The site on PqqD, a bacterial peptide chaperone of pyrroloquinoline quinone biosynthesis, posed a mixed chemical problem. Leucines on a strand and a helix lay among polar side chains, aspartates and arginines, so a binder had to cover greasy surface while accommodating the charges around it. Nothing was tested at the bench; all structures and binding effects were computed.

The target sequence was: MTTPHATPQAIPRLRRGVRCAYDRTRDTDVVLFPEGVLLLNPTASAVLDACDGATSIAAITHTLATEFHGVQATDILDLLTRLAARRVVDLD

The starting binder, a nanobody of 124 residues, was: EVQLVESGGGLVQPGGSLTLSCAASGFTVSSKDMAWYRQAPGKKRELVAGIDIGGGTLYMDSVKGRFTISRDNAKNSVYLQMNSLRAEDTAVYYCATNVRSSLPLYEEDEFDLWGQGTLVTVSS

Predicted complex (target, then binder):
């Protein structure tokens, strides 16, 4: 299977059957998807919250860079590429 | 060169406390998500706690309320304060990060830099 590589122009969205939730047992945000559960740090959670199918990765990056110092555009591109490989997001 | 070095492990009685340290070199801990993992004999390595670049913390249910992860940017170090230790906390403890990315997921394969480990033994 060919894994999409994230570009700044791509507009990510959660795949079917994927949702973000708060896990009360672990007291943290998670993403639930057909293959399992991923534990999210707050920055990764914010990235997934922004994957609405209407906002480019460039715009997501700009917004998150103002809220999370030290986060670079390449970090977000790489995260979304790995999430796409895990079938959590679609990149269009 | 980049590396992580854990220290502070040892023998402690049940109910006791230890502070583990993870000293980083070659990068700044404030720019990376950092995690503590542990591996008990005969078991898979498991996540214990994490701290993100914004200071947000995460704990596994088995240690929540007893362990505290923290970061000291001046010493370029991450700490794990372990209180109310139990026999089941016996393990080699590792700190980990991803040098190539500041946004690893909390999955073991998302981390590309690991320390050598420090042994914690909880025994009467």
């Amino acid at each position: 299977m060919t894994t999409p590589h994230a570009t700044p122009q791509a507009i990510p969205r959660l795949r079917r059957g994927v949702r973000c939730a708060y896990d009360r047992t672990r007291d943290t945000d998670v993403v639930l998807f057909p293959e399992g559960v991923l534990l999210l740090n707050p920055t990764a959670s914010a990235v997934l919250d922004a994957c609405d199918g209407a906002t480019s990765i460039a715009a997501i990056t700009h917004t998150l860079a103002t809220e999370f110092h030290g986060v670079q555009a390449t970090d977000i591109l790489d995260l979304l590429t790995r999430l796409a490989a895990r079938r959590v997001v679609d990149l269009d | 060169e980049v590396q992580l070095v854990e220290s502070g492990g040892g023998l402690v009685q049940p109910g006791g406390s230890l502070t583990l340290s993870c000293a980083a070199s070659g990068f700044t801990v404030s720019s990376k998500d950092m995690a503590w993992y542990r591996q008990a004999p005969g078991k898979k390595r498991e996540l214990v706690a994490g701290i993100d670049i914004g200071g947000g913390t995460l704990y596994m249910d088995s240690v929540k309320g007893r362990f505290t992860i923290s970061r000291d940017n001046a010493k370029n170090s991450v700490y794990l304060q372990m209180n109310s230790l139990r026999a089941e906390d016996t393990a080699v403890y590792y700190c980990a990060t991803n040098v190539r990315s500041s946004l690893p997921l909390y999955e073991e394969d998302e981390f590309d830099l690991w320390g050598q480990g420090t042994l914690v033994t909880v025994s009467s």

Residues are numbered sequentially along each chain, without an antibody scheme. The binder's CDR3 made most of the starting interface, laying L103 and L105 against the target's helices, Y106 and E107 along its strand, and D109 and E110 beside its arginines. CDR1, CDR2 and nearby framework residues supplied the rest.

In the first round, D33Q in the binder's CDR1 was expected to raise affinity for the target. Aspartate and glutamine both hydrogen-bonded to target N41, so the contacts did not explain the gain, although a longer, neutral side chain may have made that bond more comfortably in this setting. Q33 went into the working design.

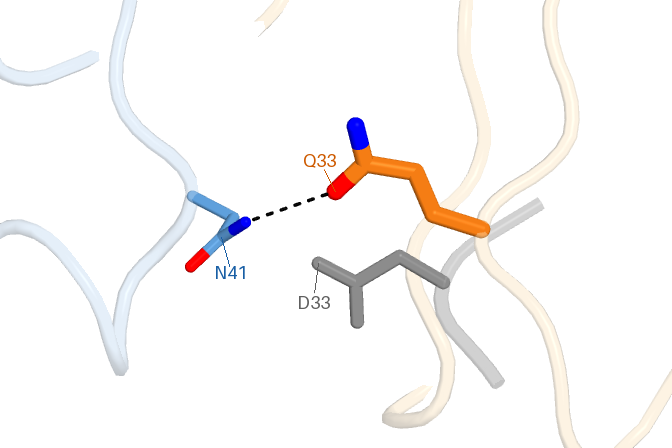
D33Q is shown beside target N41, with the old side chain gray, the new one orange and the target blue. Here and below, any dashes link polar atoms that lie close in one sampled model; the text counts only contacts that most of the models share.

Carrying S102P in CDR3, the modelled complex appeared about as stable as the working design. Serine had hydrogen-bonded to D75 on a target helix, whereas proline, which has no hydroxyl, rested against that residue. The exchange of a polar bond for packing seemed roughly even, and serine stayed.

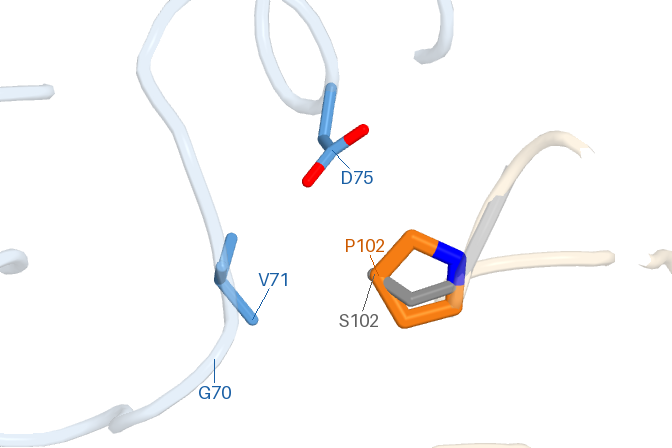
S102P is shown with target G70, V71 and D75.

With Y59F in CDR2 and P104K in CDR3, the binder was predicted to hold the target less firmly. Either ring at 59 only grazed target R26, and position 104 kept its backbone hydrogen bond to target N41. The differences lay elsewhere: binder D52 and I53 gained contacts, but Q33 lost its bond to target N41, K64 its bond to the backbone of target T25, and M60 its contact with target R26. Removing the proline may have shifted the loop, though neither change was isolated. Both were dropped.

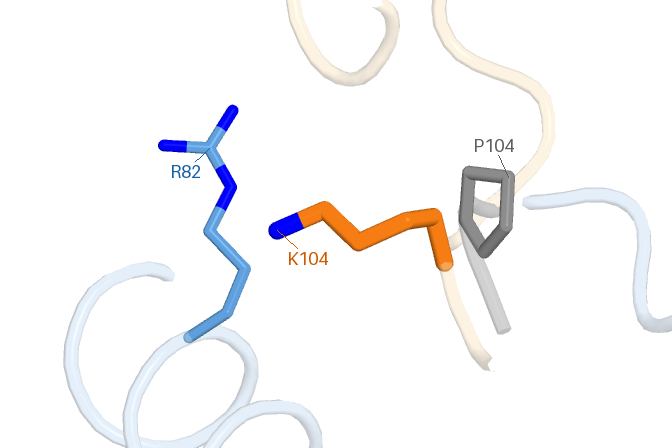
P104K is shown with target R82.

For E107Y in CDR3, the computed effect was a decrease in binding. Tyrosine lay against target L38 and R86 just as glutamate had, while contacts elsewhere reshuffled, with binder L103 leaving target V71. The ring's bulk, or the loss of negative charge near an arginine, could have been responsible. Glutamate was retained.

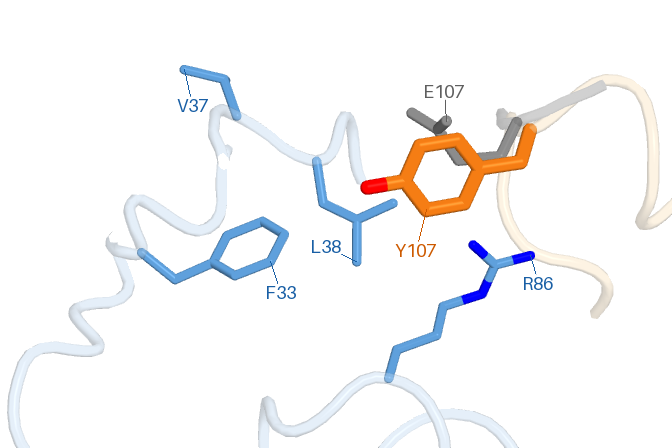
E107Y is shown among target F33, V37, L38 and R86.

Predicted binding after L103T and L105Q was far worse than that of the working design. Binder L103 had touched target T43, V71 and D75, and L105 had covered target L79; their replacements could not be placed reliably. Making both leucines polar probably removed too much hydrophobic surface from the face that met the helices, and the pair was discarded.

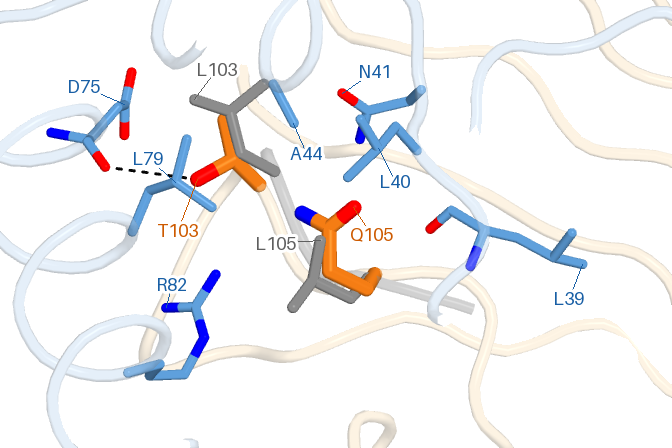
L103T and L105Q are shown with target residues including A44, D75, L79 and R82.

Together, L103Q and E110W in the binder were expected to lower affinity sharply. They removed both the leucine lying against the target's helices and the glutamate that formed salt bridges with target R82 and R86. No dependable bound geometry emerged, and either loss might have been enough. The working design stood.

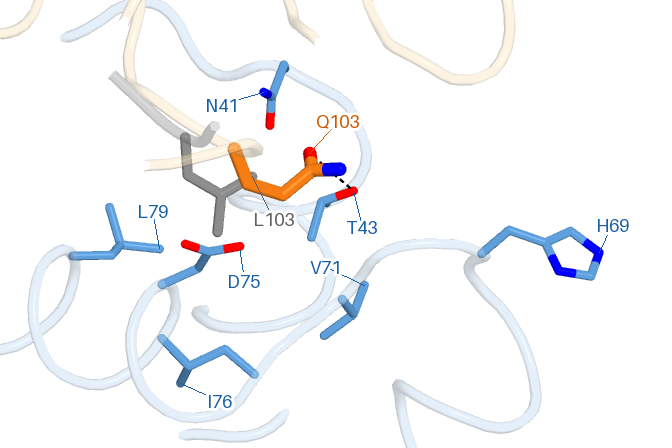
L103Q is shown with target residues including T43, V71, D75 and L79.

Carrying L103I and Y106W, the complex appeared far more stable in the model than the working design. Isoleucine kept leucine's contacts with target T43, V71 and D75 and the backbone bond to R82, and it also reached I76 and L79. On the target's strand, tyrosine had lain against L39 and shared a backbone hydrogen bond with it; tryptophan gave up that bond but spread over L39 and L40. Fuller burial of nonpolar surface was the likely reason, though the credit could not be divided. Both changes were carried forward.

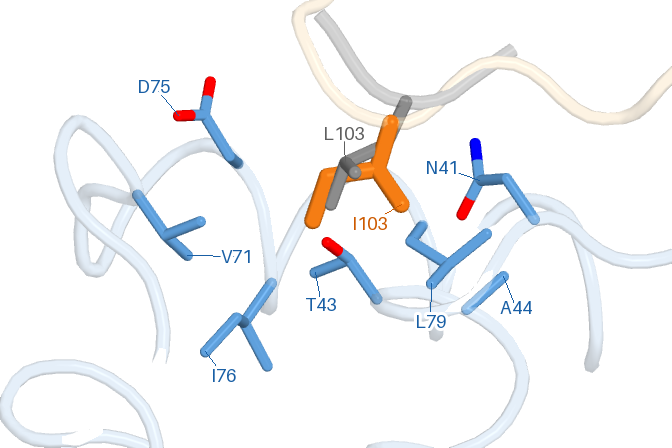
L103I is shown with target residues including T43, V71, I76 and L79.

With I103L and D109W, the binder was predicted to grip the target much less firmly. Back at leucine, position 103 lost target V71 and L79. Tryptophan at 109 leaned on target L38 and R86, but at the price of aspartate's salt bridge to R86. New binder contacts along the target's strand apparently did not compensate, and neither change was kept.

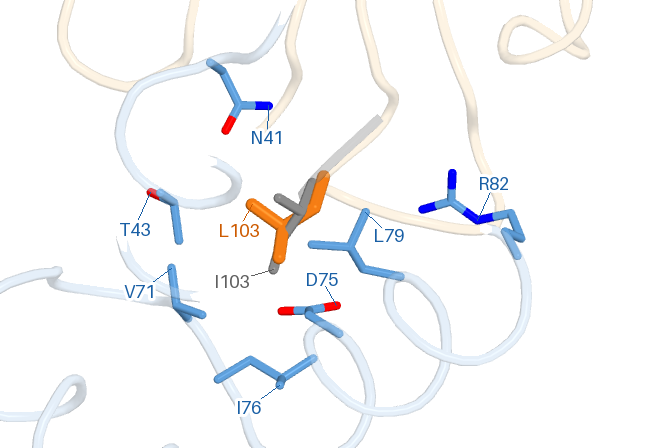
I103L is shown with target residues including T43, V71, I76 and L79.

The computed result of D52G in CDR2 with S101E in CDR3 was weaker binding. Glycine, lacking a side chain, gave up aspartate's contact with target P42, while glutamate settled against target R82, which serine had only brushed. No salt bridge came of that approach, and binder Q33 lost its hydrogen bond to target N41. The losses may have outweighed the new packing, and the pair was set aside.

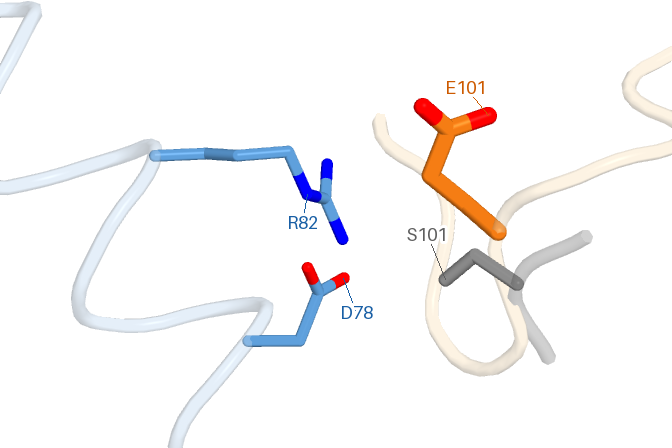
S101E is shown with target D78 and R82.

After Q33D and E107L, modelled binding was on par with that of the working design. Position 33 still hydrogen-bonded to target N41, while leucine at 107 only skimmed target L38 and R86, where glutamate had made fuller contact. Unless the changes offset each other, the charge at 107 was dispensable. The working design kept Q33 and E107.

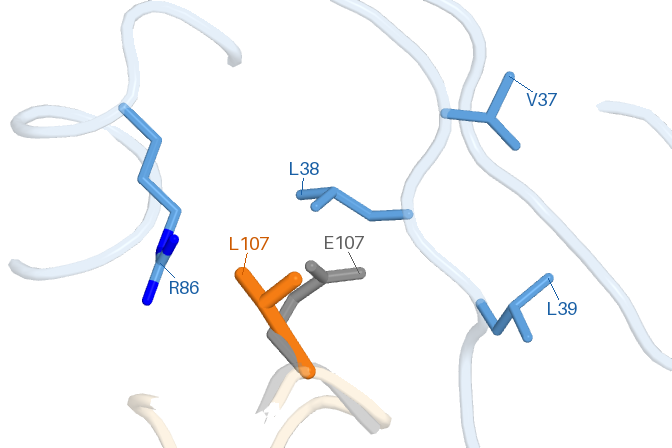
E107L is shown with target V37, L38, L39 and R86.

W106Y and E107W in the binder were expected to cost a great deal of affinity. The smaller ring at 106 kept target L39 but lost L40, and tryptophan at 107 added target F33 to the contacts with L38 and R86. Binder I103 also came away from target I76. Moving the large ring one place along may have unseated the loop, and both changes were rejected.

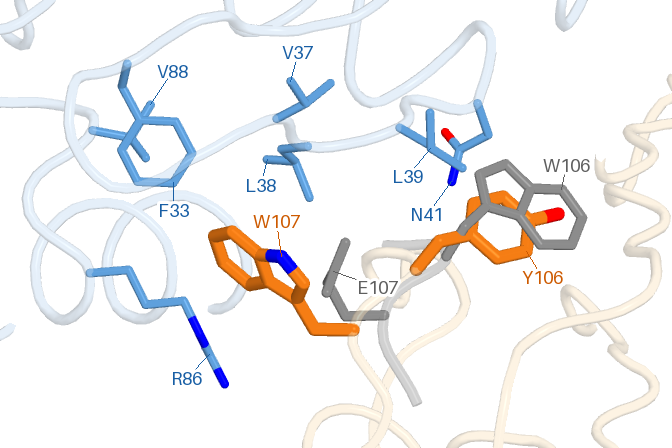
W106Y and E107W are shown with target residues including F33, L38, L39 and R86.

Carrying Q33D and S102P, the predicted complex appeared more stable than the working design. Aspartate preserved the bond to target N41, and proline again replaced a hydrogen bond to target D75 with packing. Binder L105 gained target L83 and W106 gained a backbone bond to target L39, though E110 lay less closely against target R86.

Proline alone had been neutral, and glutamine had earlier beaten aspartate, so context evidently mattered. Perhaps proline's rigidity suited a loop that now held I103 and W106, but this round did not isolate it. Both changes entered the working design.

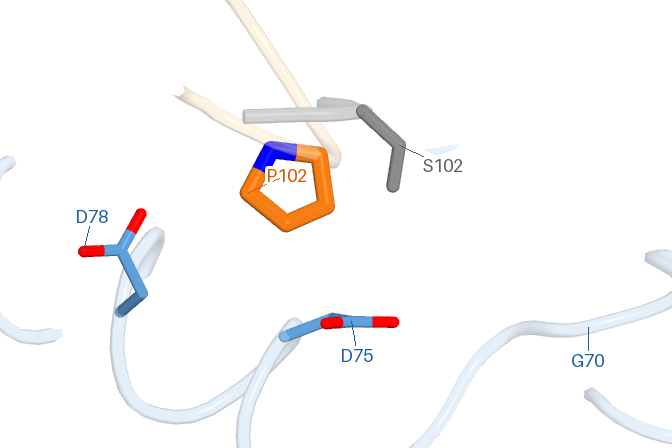
S102P is shown with target G70, D75 and D78.

With I103M and P104H, the modelled binder held the target far less firmly. Methionine kept isoleucine's contacts and added target V47 and V71, while histidine added hydrogen bonds and packing at target N41. Binder L105, however, lost target L79. The mostly richer contacts did not account for the result; trading two constrained residues for more flexible ones may have loosened the loop. Neither was adopted.

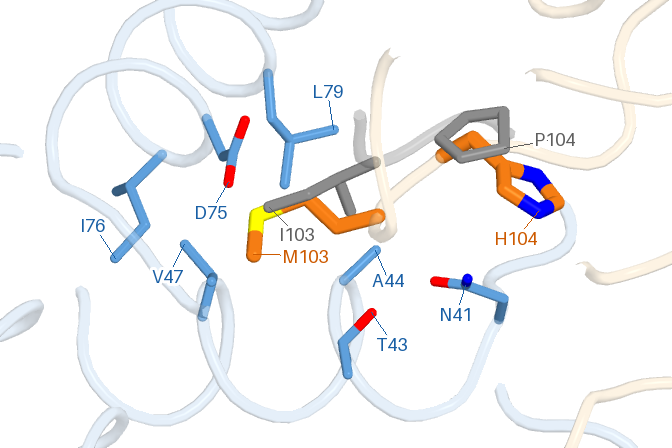
I103M and P104H are shown with target residues including N41, T43, V47 and L79.

For E110W alone, the calculation gave a large decrease in binding. Glutamate had paired with both target R82 and R86, and the tryptophan variant found no trustworthy placement. Here the damage belonged to a single change, most plausibly because a bulky, neutral ring could not replace those salt bridges. E110 stayed.

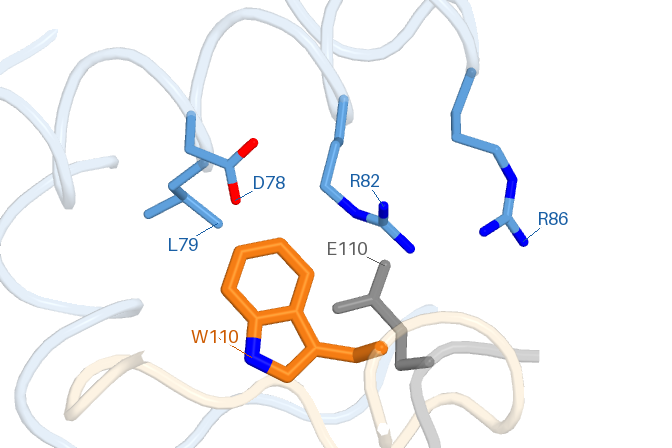
E110W is shown with target D78, L79, R82 and R86.

Binding after I103F and E107L was predicted to be far worse than that of the working design. Phenylalanine picked up target V71 but lost A44, I76 and the backbone bond to R82. Leucine at 107 kept target L38 and added R86. Since E107L had been tolerated in another pairing, suspicion fell on a poor fit of the flat ring against the helices. Both changes were dropped.

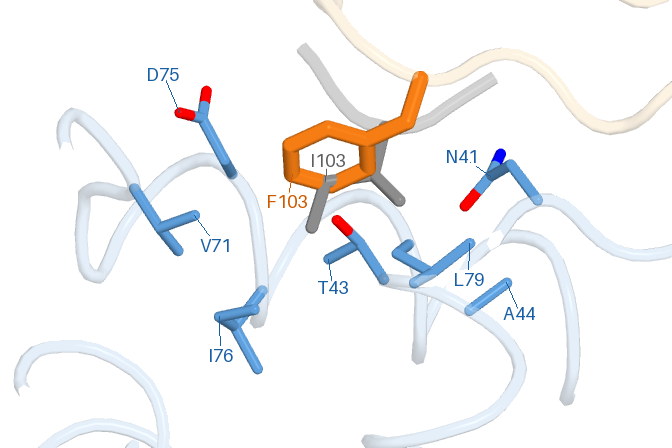
I103F is shown with target residues including T43, A44, V71 and I76.

P102K and E107W in the binder were expected to reduce affinity greatly. Proline had rested on target D75 and glutamate on target L38, but neither replacement could be positioned with confidence. Any attraction between lysine and the target's aspartate was apparently insufficient; a looser loop, crowding at 107 or both may have been at fault. The working design was unchanged.

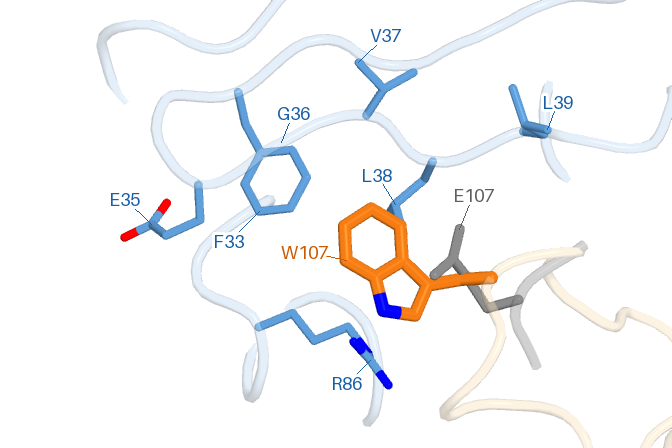
E107W is shown with target residues including F33, V37, L38 and R86.

The best design overall was the one from round twelve. It differed from the start by S102P, L103I and Y106W, position 33 having returned to aspartate, and it was predicted to bind far better, through a confidently modelled interface.

Its sequence was: EVQLVESGGGLVQPGGSLTLSCAASGFTVSSKDMAWYRQAPGKKRELVAGIDIGGGTLYMDSVKGRFTISRDNAKNSVYLQMNSLRAEDTAVYYCATNVRSPIPLWEEDEFDLWGQGTLVTVSS

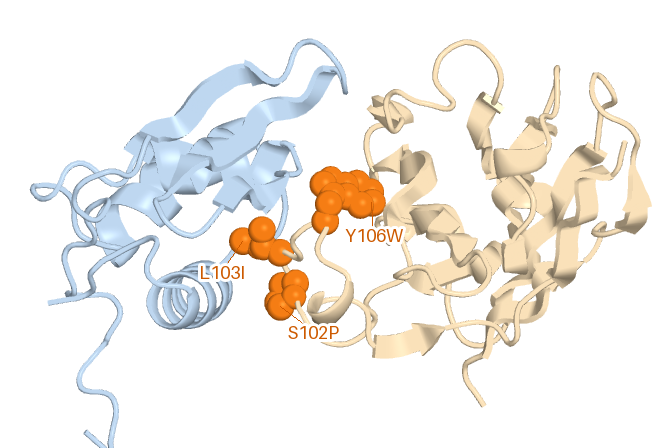
The whole final complex is shown with the target pale blue, the binder pale orange, and the side chains from S102P, L103I and Y106W as orange spheres.

Against this target, the predictions favored a CDR3 with a fitted hydrophobic center followed by acidic residues. The center had isoleucine at binder position 103 against target T43, A44, D75, I76 and L79, leucine at 105 on target L79 and L83, and tryptophan at 106 across target L39 and L40, with prolines at 102 and 104 probably holding the shape. These preferences came largely from paired changes. The clearest single requirement was at binder 110, where glutamate bridged target R82 and R86, with D109 also pairing with R86. Outside CDR3, either aspartate or glutamine at binder 33 could bond to target N41, and framework K64 supplied a salt bridge to target D27.

The predictions went against designs with polar residues at binder 103 and 105, methionine or phenylalanine at 103, replacements for P104, aromatic rings at 107, or tryptophan in place of either acid at 109 and 110. Extra contacts alone were a poor guide: the favored designs matched the shape of the target's nonpolar patch while keeping its arginines paired.